Designing a nanobody against a Myxococcota response regulator

The target is a response regulator from Myxococcota, or possibly one domain of it.

Target sequence: MRILVVEDQDSIRKMIEALVQARGYSVTAVANGAKAIDVATTDPPKLVLLDLMLPGQYDGFEVCRRLRADPTTRSIPVIIISALDDPDSRAKATDAGANAYYTKPFSPIALLKEIERQVGAG

Starting nanobody: QVQLVESGGGLVQAGGSLRLSCAASGSSSRFVVTGWYRQAPGKQRELVAAITNDGDTQYADSVKGRFTLSRDNAKNTVYLQMNSLKPEDTAVYYCNVINPLEYWGQGTQVTVSS

Structure prediction before any mutation:
């Protein structure tokens, strides 16, 4: 069972990897939106953890929108993890099709439970 | 069966320091992520800080610059150094470990008087 992690900050990415690997998930980690879309469409994961603030061509909102537009990836659960905490960013993430939203710094155990809930829901 | 023992709590004046310890017993496994959480009366439990076995850390904004996590993998122990304590830091502090199961300590009371 594979999780795609889209996060450009090393320490946050490594903490997420440690969490999910401890529960037996395999992880693909990428640091930008274009790579995230490429990986997700080529080898669809069970779930995507997605930062909204990504370098390069696609921010996390656009990544989420593109995943929802493609039949290959449109049903994959997307959990947002972002430094943005304002209502407009939360609304934009919901409109782009995100399933849940967590702000940084995040509770490791709360995030892990949300991942398990989303994967279990199908 | 892993048991987590928190120690180092107590009563301290504002501006003071405490060092909390979270020691694991009954297991030879190295822990993957260790977190400190706290719960004040009438409030929800919140993250204070977390550390991976490789030293990657995360701190709540309210404690950045005042609290420092460190660990001693040989002793299966994680430390939370709490400096410049404020009355708002008063809470029961809980150690949490993920590997691969979830384990919680019983909690240690920290009280910061003004």
């Amino acid at each position: 069972m594979r999780i795609l992690v889209v996060e450009d900050q090393d320490s946050i990415r490594k903490m997420i990897e440690a969490l999910v690997q401890a529960r037996g998930y395999s992880v693909t980690a990428v640091a930008n939106g274009a790579k995230a879309i490429d990986v997700a469409t080529t080898d669809p994961p069970k779930l995507v953890l997605l930062d909204l603030m990504l370098p390069g061509q696609y921010d996390g909102f656009e990544v989420c929108r593109r995943l929802r537009a493609d039949p290959t990836t449109r049903s994959i659960p997307v959990i947002i993890i972002s430094a943005l905490d304002d209502p407009d960013s939360r609304a934009k993430a919901t409109d782009a099709g995100a399933n849940a939203y967590y702000t940084k710094p995040f509770s490791p155990i709360a995030l892990l439970k949300e991942i398990e809930r989303q994967v279990g829901a199908g | 069966q892993v048991q987590l023992v928190e120690s180092g709590g107590g009563l301290v004046q504002a501006g003071g320091s405490l060092r909390l310890s979270c020691a694991a017993s009954g297991s030879s496994s190295r822990f993957v992520v260790t977190g400190w959480y706290r719960q004040a009366p009438g409030k929800q439990r919140e993250l204070v800080a977390a550390i991976t076995n490789d030293g990657d850390t995360q701190y709540a904004d309210s404690v950045k610059g005042r609290f420092t996590l460190s660990r001693d993998n040989a002793k299966n122990t994680v430390y939370l150094q709490m400096n410049s304590l404020k009355p708002e830091d008063t809470a029961v502090y809980y150690c949490n470990v993920i590997n691969p199961l979830e384990y919680w300590g019983q909690g240690t009371q920290v009280t910061v008087s003004s």

The site combines a helical stretch from Ser11 to Arg23, a loop from Pro105 to Ser107, and the helix from Pro108 to Lys113. The nanobody meets it with all three CDR loops and some framework residues. Numbering is sequential along each chain and follows no antibody scheme.

The structures and binding outcomes here are all predictions, with no measurements behind them. Each candidate is built from and compared with the parent sequence, the best design so far.

1. The Q58I variant's predicted grip on the target is far looser than before. In CDR2, Gln58 lies against the target's Met15, Pro105 and Phe106 and hydrogen-bonds to the Phe106 backbone. With isoleucine, no reliable complex emerges. Its shorter, branched side chain cannot make that bond and may fit poorly.

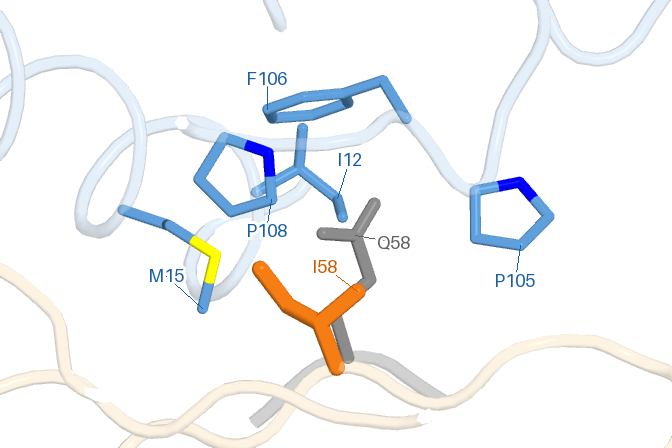
Q58I overlaid on the parent's pose near Met15, Pro105 and Phe106, with the old side chain gray, the new one orange and target residues blue. Throughout, dashed lines are the polar contacts of just the one model drawn; only those that persist from model to model count as bonds in the text.

2. With D56E and Q58M applied, binding is presumably enhanced. In CDR2, Glu56 rests against the target's Lys14, as aspartate did. Met58 gives up the hydrogen bond but keeps glutamine's neighbors and reaches the target's Pro108 too. A flexible, nonpolar chain plausibly suits this greasy patch, though this candidate cannot separate the mutations. Both enter the parent sequence.

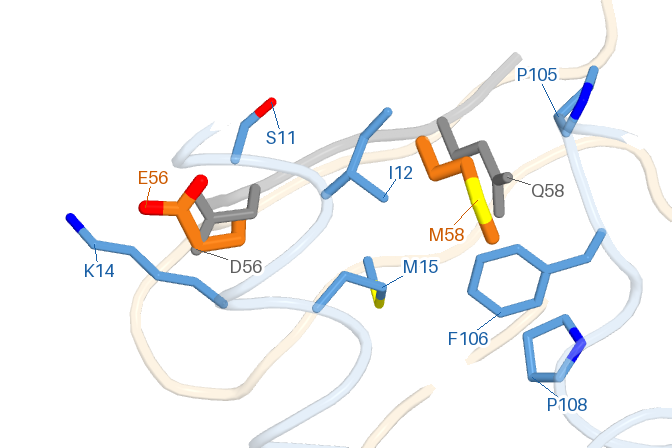
D56E and Q58M beside the target's Lys14, Met15, Pro105, Phe106 and Pro108.

3. In the computational screen, E56W with E102F is predicted to weaken binding sharply. In the parent, Glu56 contacts the target's Lys14, while Glu102 in CDR3 forms a salt bridge with Arg23 and leans on Ile109. The variant has no dependable pose. Replacing acids with bulky rings near positive charges could explain this, but either mutation might be responsible.

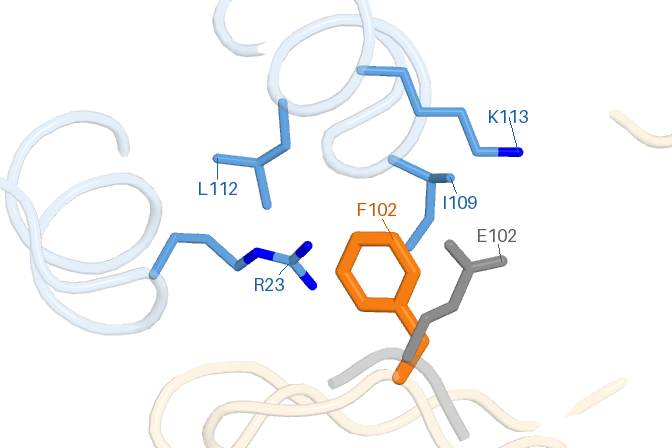
E102F with the target's Arg23, Ile109, Leu112 and Lys113.

4. After M58Q, the computed affinity is much lower. Glutamine recovers its hydrogen bond to the target's Phe106 backbone but loses methionine's contacts with Met15 and Pro108. Because Glu56 stays in place, this reversal isolates the value of Met58. Its nonpolar packing seems worth more than the bond, and the earlier isoleucine result suggests that shape matters too.

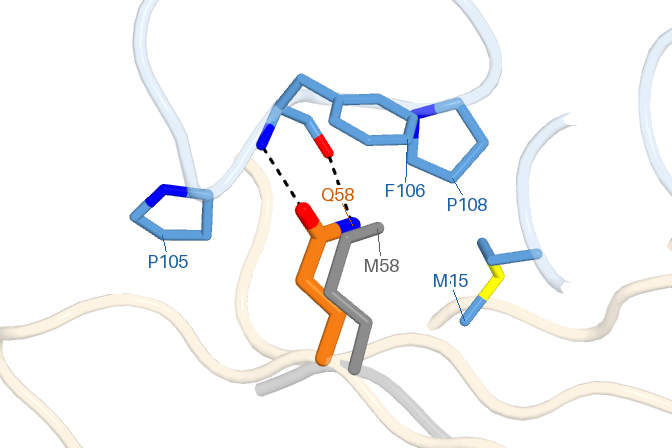
M58Q among the target's Met15, Pro105, Phe106 and Pro108.

5. Swapped into the parent sequence, N96D and I98S severely impair predicted binding. Both lie in CDR3, where Asn96 touches the target's Ile109 and Ile98 sits against Arg23, Ile109 and Leu112. The variant cannot be placed with confidence. Serine removes nonpolar bulk and aspartate puts a charge beside a hydrophobic residue, so both are plausible causes.

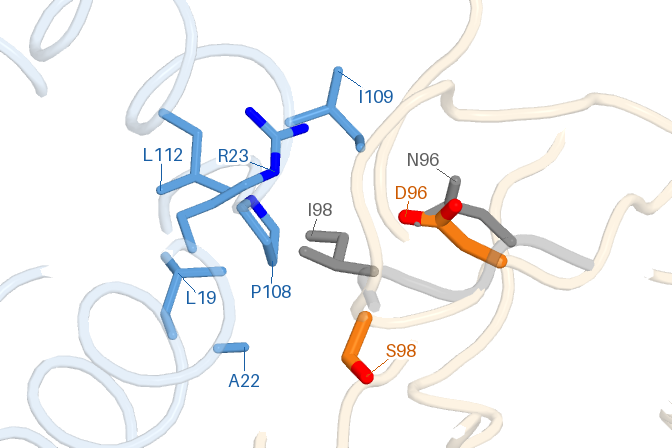
N96D and I98S overlaid on the parent's pose near the target's Arg23, Ile109 and Leu112.

6. For E56F, the predicted effect on binding is roughly neutral. Phenylalanine keeps glutamate's contact with the target's Lys14 and adds Ser11. Elsewhere, the binder's Val33 gains Met15 and Pro108, while Val33 and Thr52 lose Ala18 and Ile98 loses Arg23. Position 56 apparently does not require a negative charge. With no clear gain, the parent keeps Glu56.

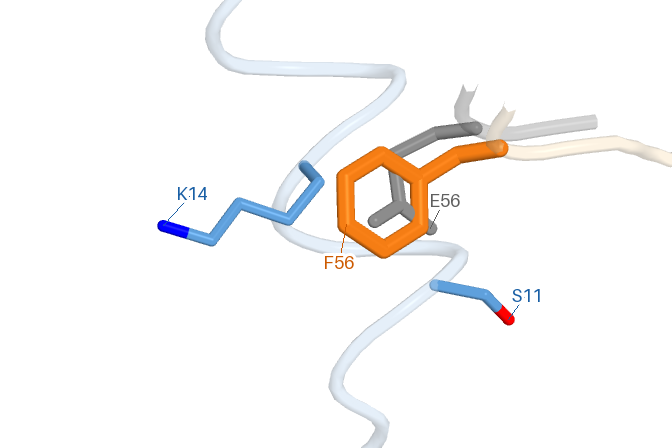
E56F next to the target's Ser11 and Lys14.

7. The variant carrying T52L and E56D has a much looser modelled grip. In the parent's CDR2, Thr52 nestles against the target's Met15 and Ala18, and Glu56 against Lys14. Neither replacement can be inspected in a trustworthy pose. The starting design accommodates Asp56, so crowding by the larger leucine is the likelier explanation, though it is not tested alone.

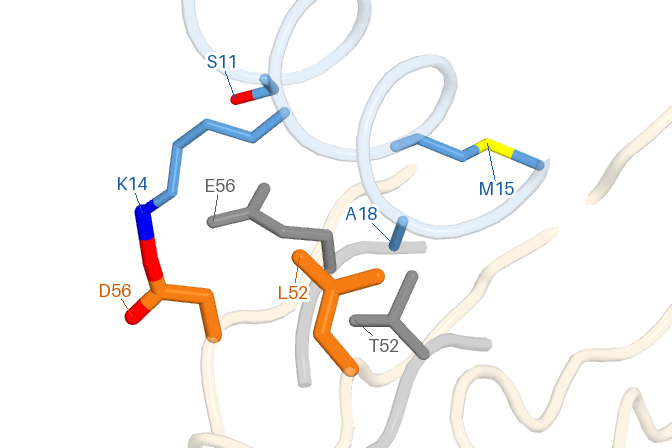
T52L and E56D facing the target's Ser11, Lys14, Met15 and Ala18.

8. With I51D and I98W applied, binding is expected to be greatly reduced. Ile51 in CDR2 only grazes the target's Met15, whereas Ile98 presses against Arg23, Ile109 and Leu112. No convincing arrangement is found for the variant. Tryptophan may be too large for that space, or aspartate may disturb the nanobody's own fold.

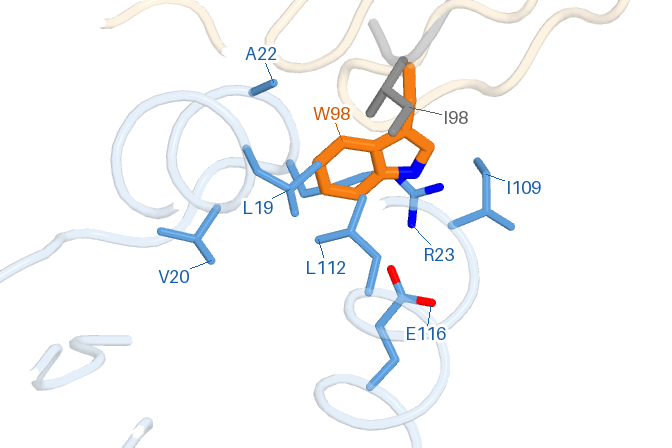
I98W overlaid on the parent's pose near the target's Leu19, Arg23, Ile109 and Leu112.

9. The screen predicts that V32N strengthens binding substantially. In the parent's CDR1, Val32 has no consistent contact with the target. Asparagine merely brushes the target's Ala22, and the binder's Ile98 loses its contact with Arg23. These contacts do not explain the gain, although a polar residue might better suit a partly exposed position. Asn32 joins the parent sequence.

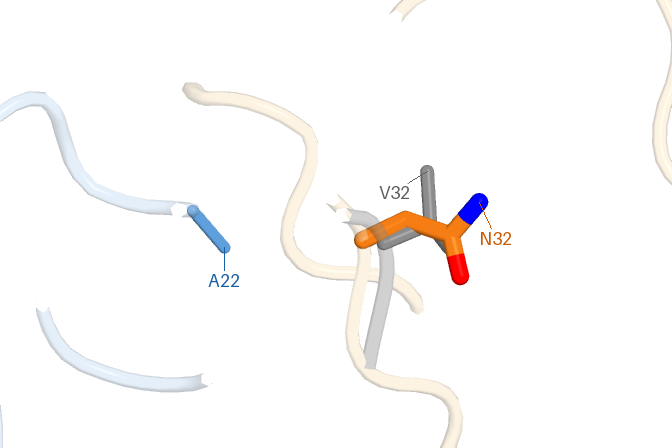
V32N beside the target's Ala22.

10. After I98T, the predicted affinity is far lower. In the updated parent, Ile98 packs against the target's Ala22, Ile109 and Leu112, but the threonine variant yields no credible complex. Threonine keeps the branching while being smaller and more polar, which suggests that this patch needs more hydrocarbon to cover it.

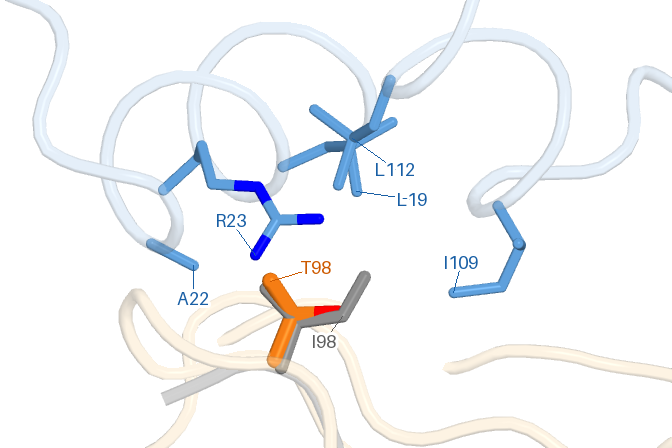
I98T overlaid on the parent's pose near the target's Ala22, Ile109 and Leu112.

11. Introduced into the parent sequence, I98Q badly impairs computed binding, and the pose is again uncertain. Glutamine has enough length, but it would bring a polar amide to where isoleucine meets the target's Ala22, Ile109 and Leu112. Together with the threonine result, this points to a need for nonpolar character as well as size.

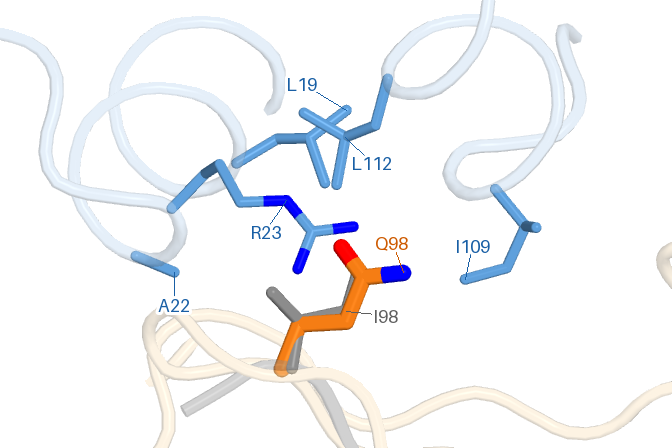
I98Q overlaid on the parent's pose near the target's Leu19, Ala22, Ile109 and Leu112.

12. T52S is strongly unfavorable for predicted binding. Threonine touches the target's Met15 and Ala18, while serine retains only Met15. The two differ by a methyl group, which probably fills the gap next to Ala18. If leucine does crowd this spot, the acceptable size range is narrow.

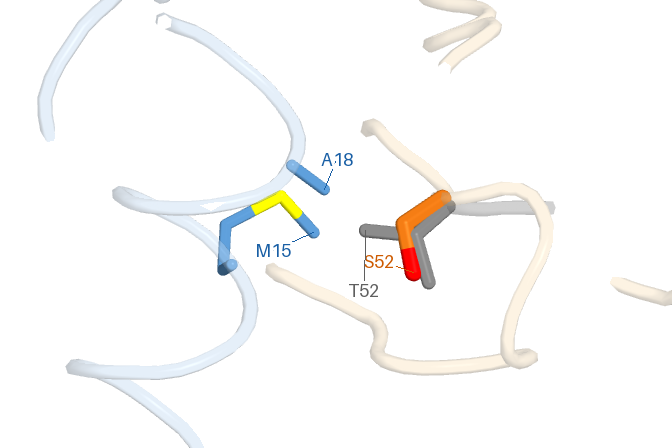
T52S against the target's Met15 and Ala18.

13. The P100V variant's grip is predicted to be far looser. Pro100 in CDR3 rests on the target's Arg23 and hydrogen-bonds to it through its own backbone. Valine loses that bond and only skims Ala22 and Arg23, while the binder's Ile98 trades Ala22 for Leu19 and Pro108. Proline's ring may hold the loop in the shape that meets the arginine.

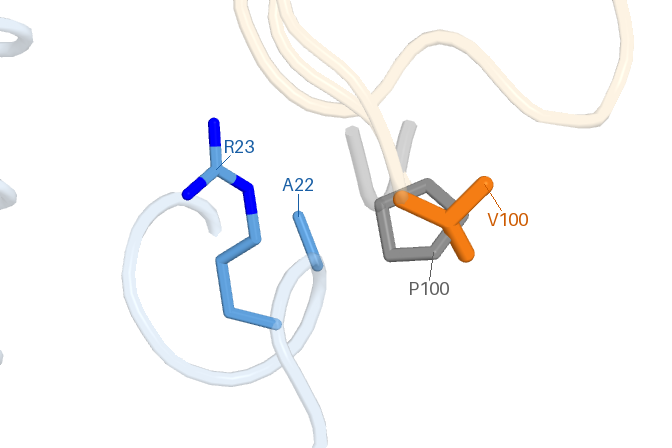
P100V near the target's Ala22 and Arg23.

14. With P100I applied, binding is presumably much reduced. Isoleucine exchanges proline's Arg23 contacts for a backbone-to-backbone hydrogen bond with the target's Ala22. The binder's Asn99 now bonds to Arg23 and Glu102 pairs with Lys113, while Asn96 loses Ile109 and Ile98 shifts from Ala22 to Pro108. The new bonds do not appear to compensate, again suggesting that proline's loop geometry matters.

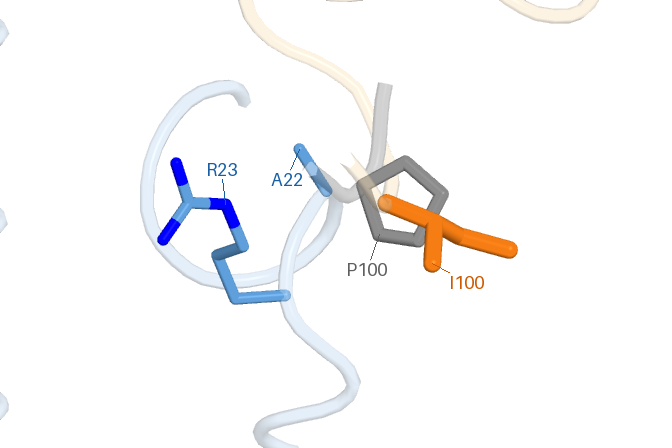
P100I near the target's Ala22 and Arg23.

15. In the screen, T57S with Y59K is predicted to weaken binding. Before and after, these CDR2 positions make only glancing contact, 57 with the target's Met15 and 59 with Pro105. Over in CDR1, Phe31 loses the target's Gln21 and Ala22, while Asn32 settles against Ala22. The effect may be indirect and cannot be assigned to either mutation.

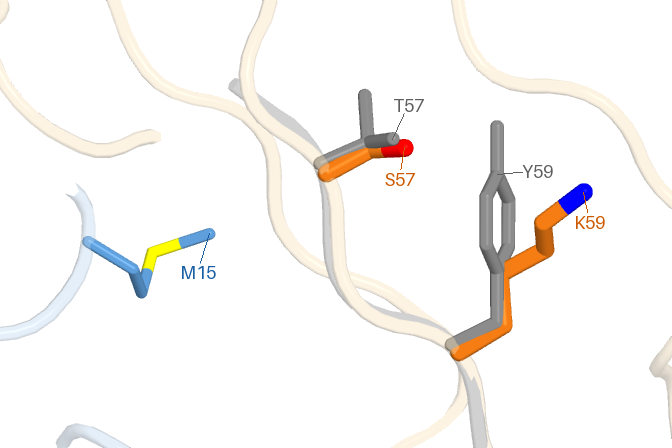
T57S and Y59K with the target's Met15.

16. After N99G, the computed affinity is higher. Asn99 in CDR3 hardly reaches the target's Ala22, whereas glycine's backbone hydrogen-bonds to Arg23. The binder's Asn32 gains a bond to the Ala18 backbone and packs against Ala22, and Val33 picks up Met15. Phe31 loses Gln21 and Ala22, and Asn96 loses Ile109. Glycine may let the loop turn more easily beside Pro100, and it is carried forward.

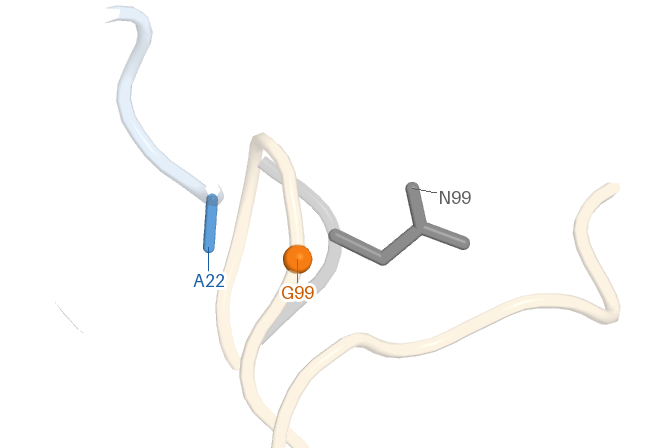
N99G near the target's Ala22.

The best design overall carries V32N, D56E, Q58M and N99G. It is predicted to bind far better than the starting nanobody, with a confidently modelled interface.

Final sequence: QVQLVESGGGLVQAGGSLRLSCAASGSSSRFNVTGWYRQAPGKQRELVAAITNDGETMYADSVKGRFTLSRDNAKNTVYLQMNSLKPEDTAVYYCNVIGPLEYWGQGTQVTVSS

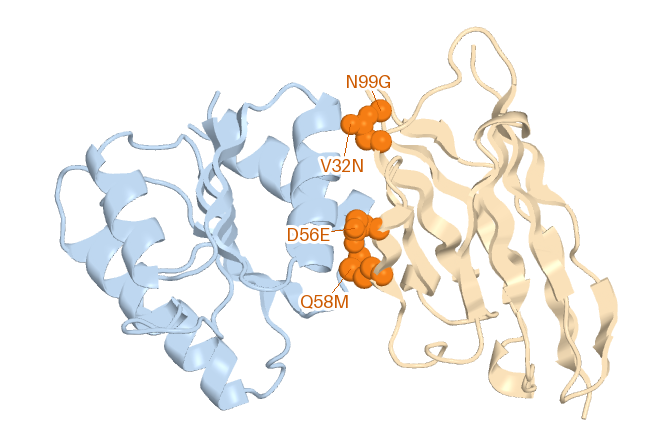
The final complex, with the target pale blue, the binder pale orange and side chains that differ from the start shown as orange spheres.

For this target, the predictions favor well-fitted nonpolar side chains at the center. Binder Met58 covers the target's Ile12, Met15, Pro105, Phe106 and Pro108. Ile98 ends up against Leu19, Pro108 and Ile109, and Thr52 fits against Met15 and Ala18. The binder's Val33, Tyr37, Leu47, Ala50 and Trp104 complete this surface, though none is varied here.

Around that center, the predictions favor a polar asparagine at binder position 32, and Gly99 followed by Pro100, whose backbones engage the target's Arg23. Glu102 pairs with the target's Arg23 and Lys113, but its contribution is never isolated. Glu56 pairs with Lys14, although phenylalanine there does about as well.

The predictions argue against isoleucine or glutamine at binder position 58, polar residues at 98, shrinking Thr52 to serine, and branched replacements for Pro100. Extra bulk at 52 or 98 also looks risky, though that evidence comes only from paired mutations.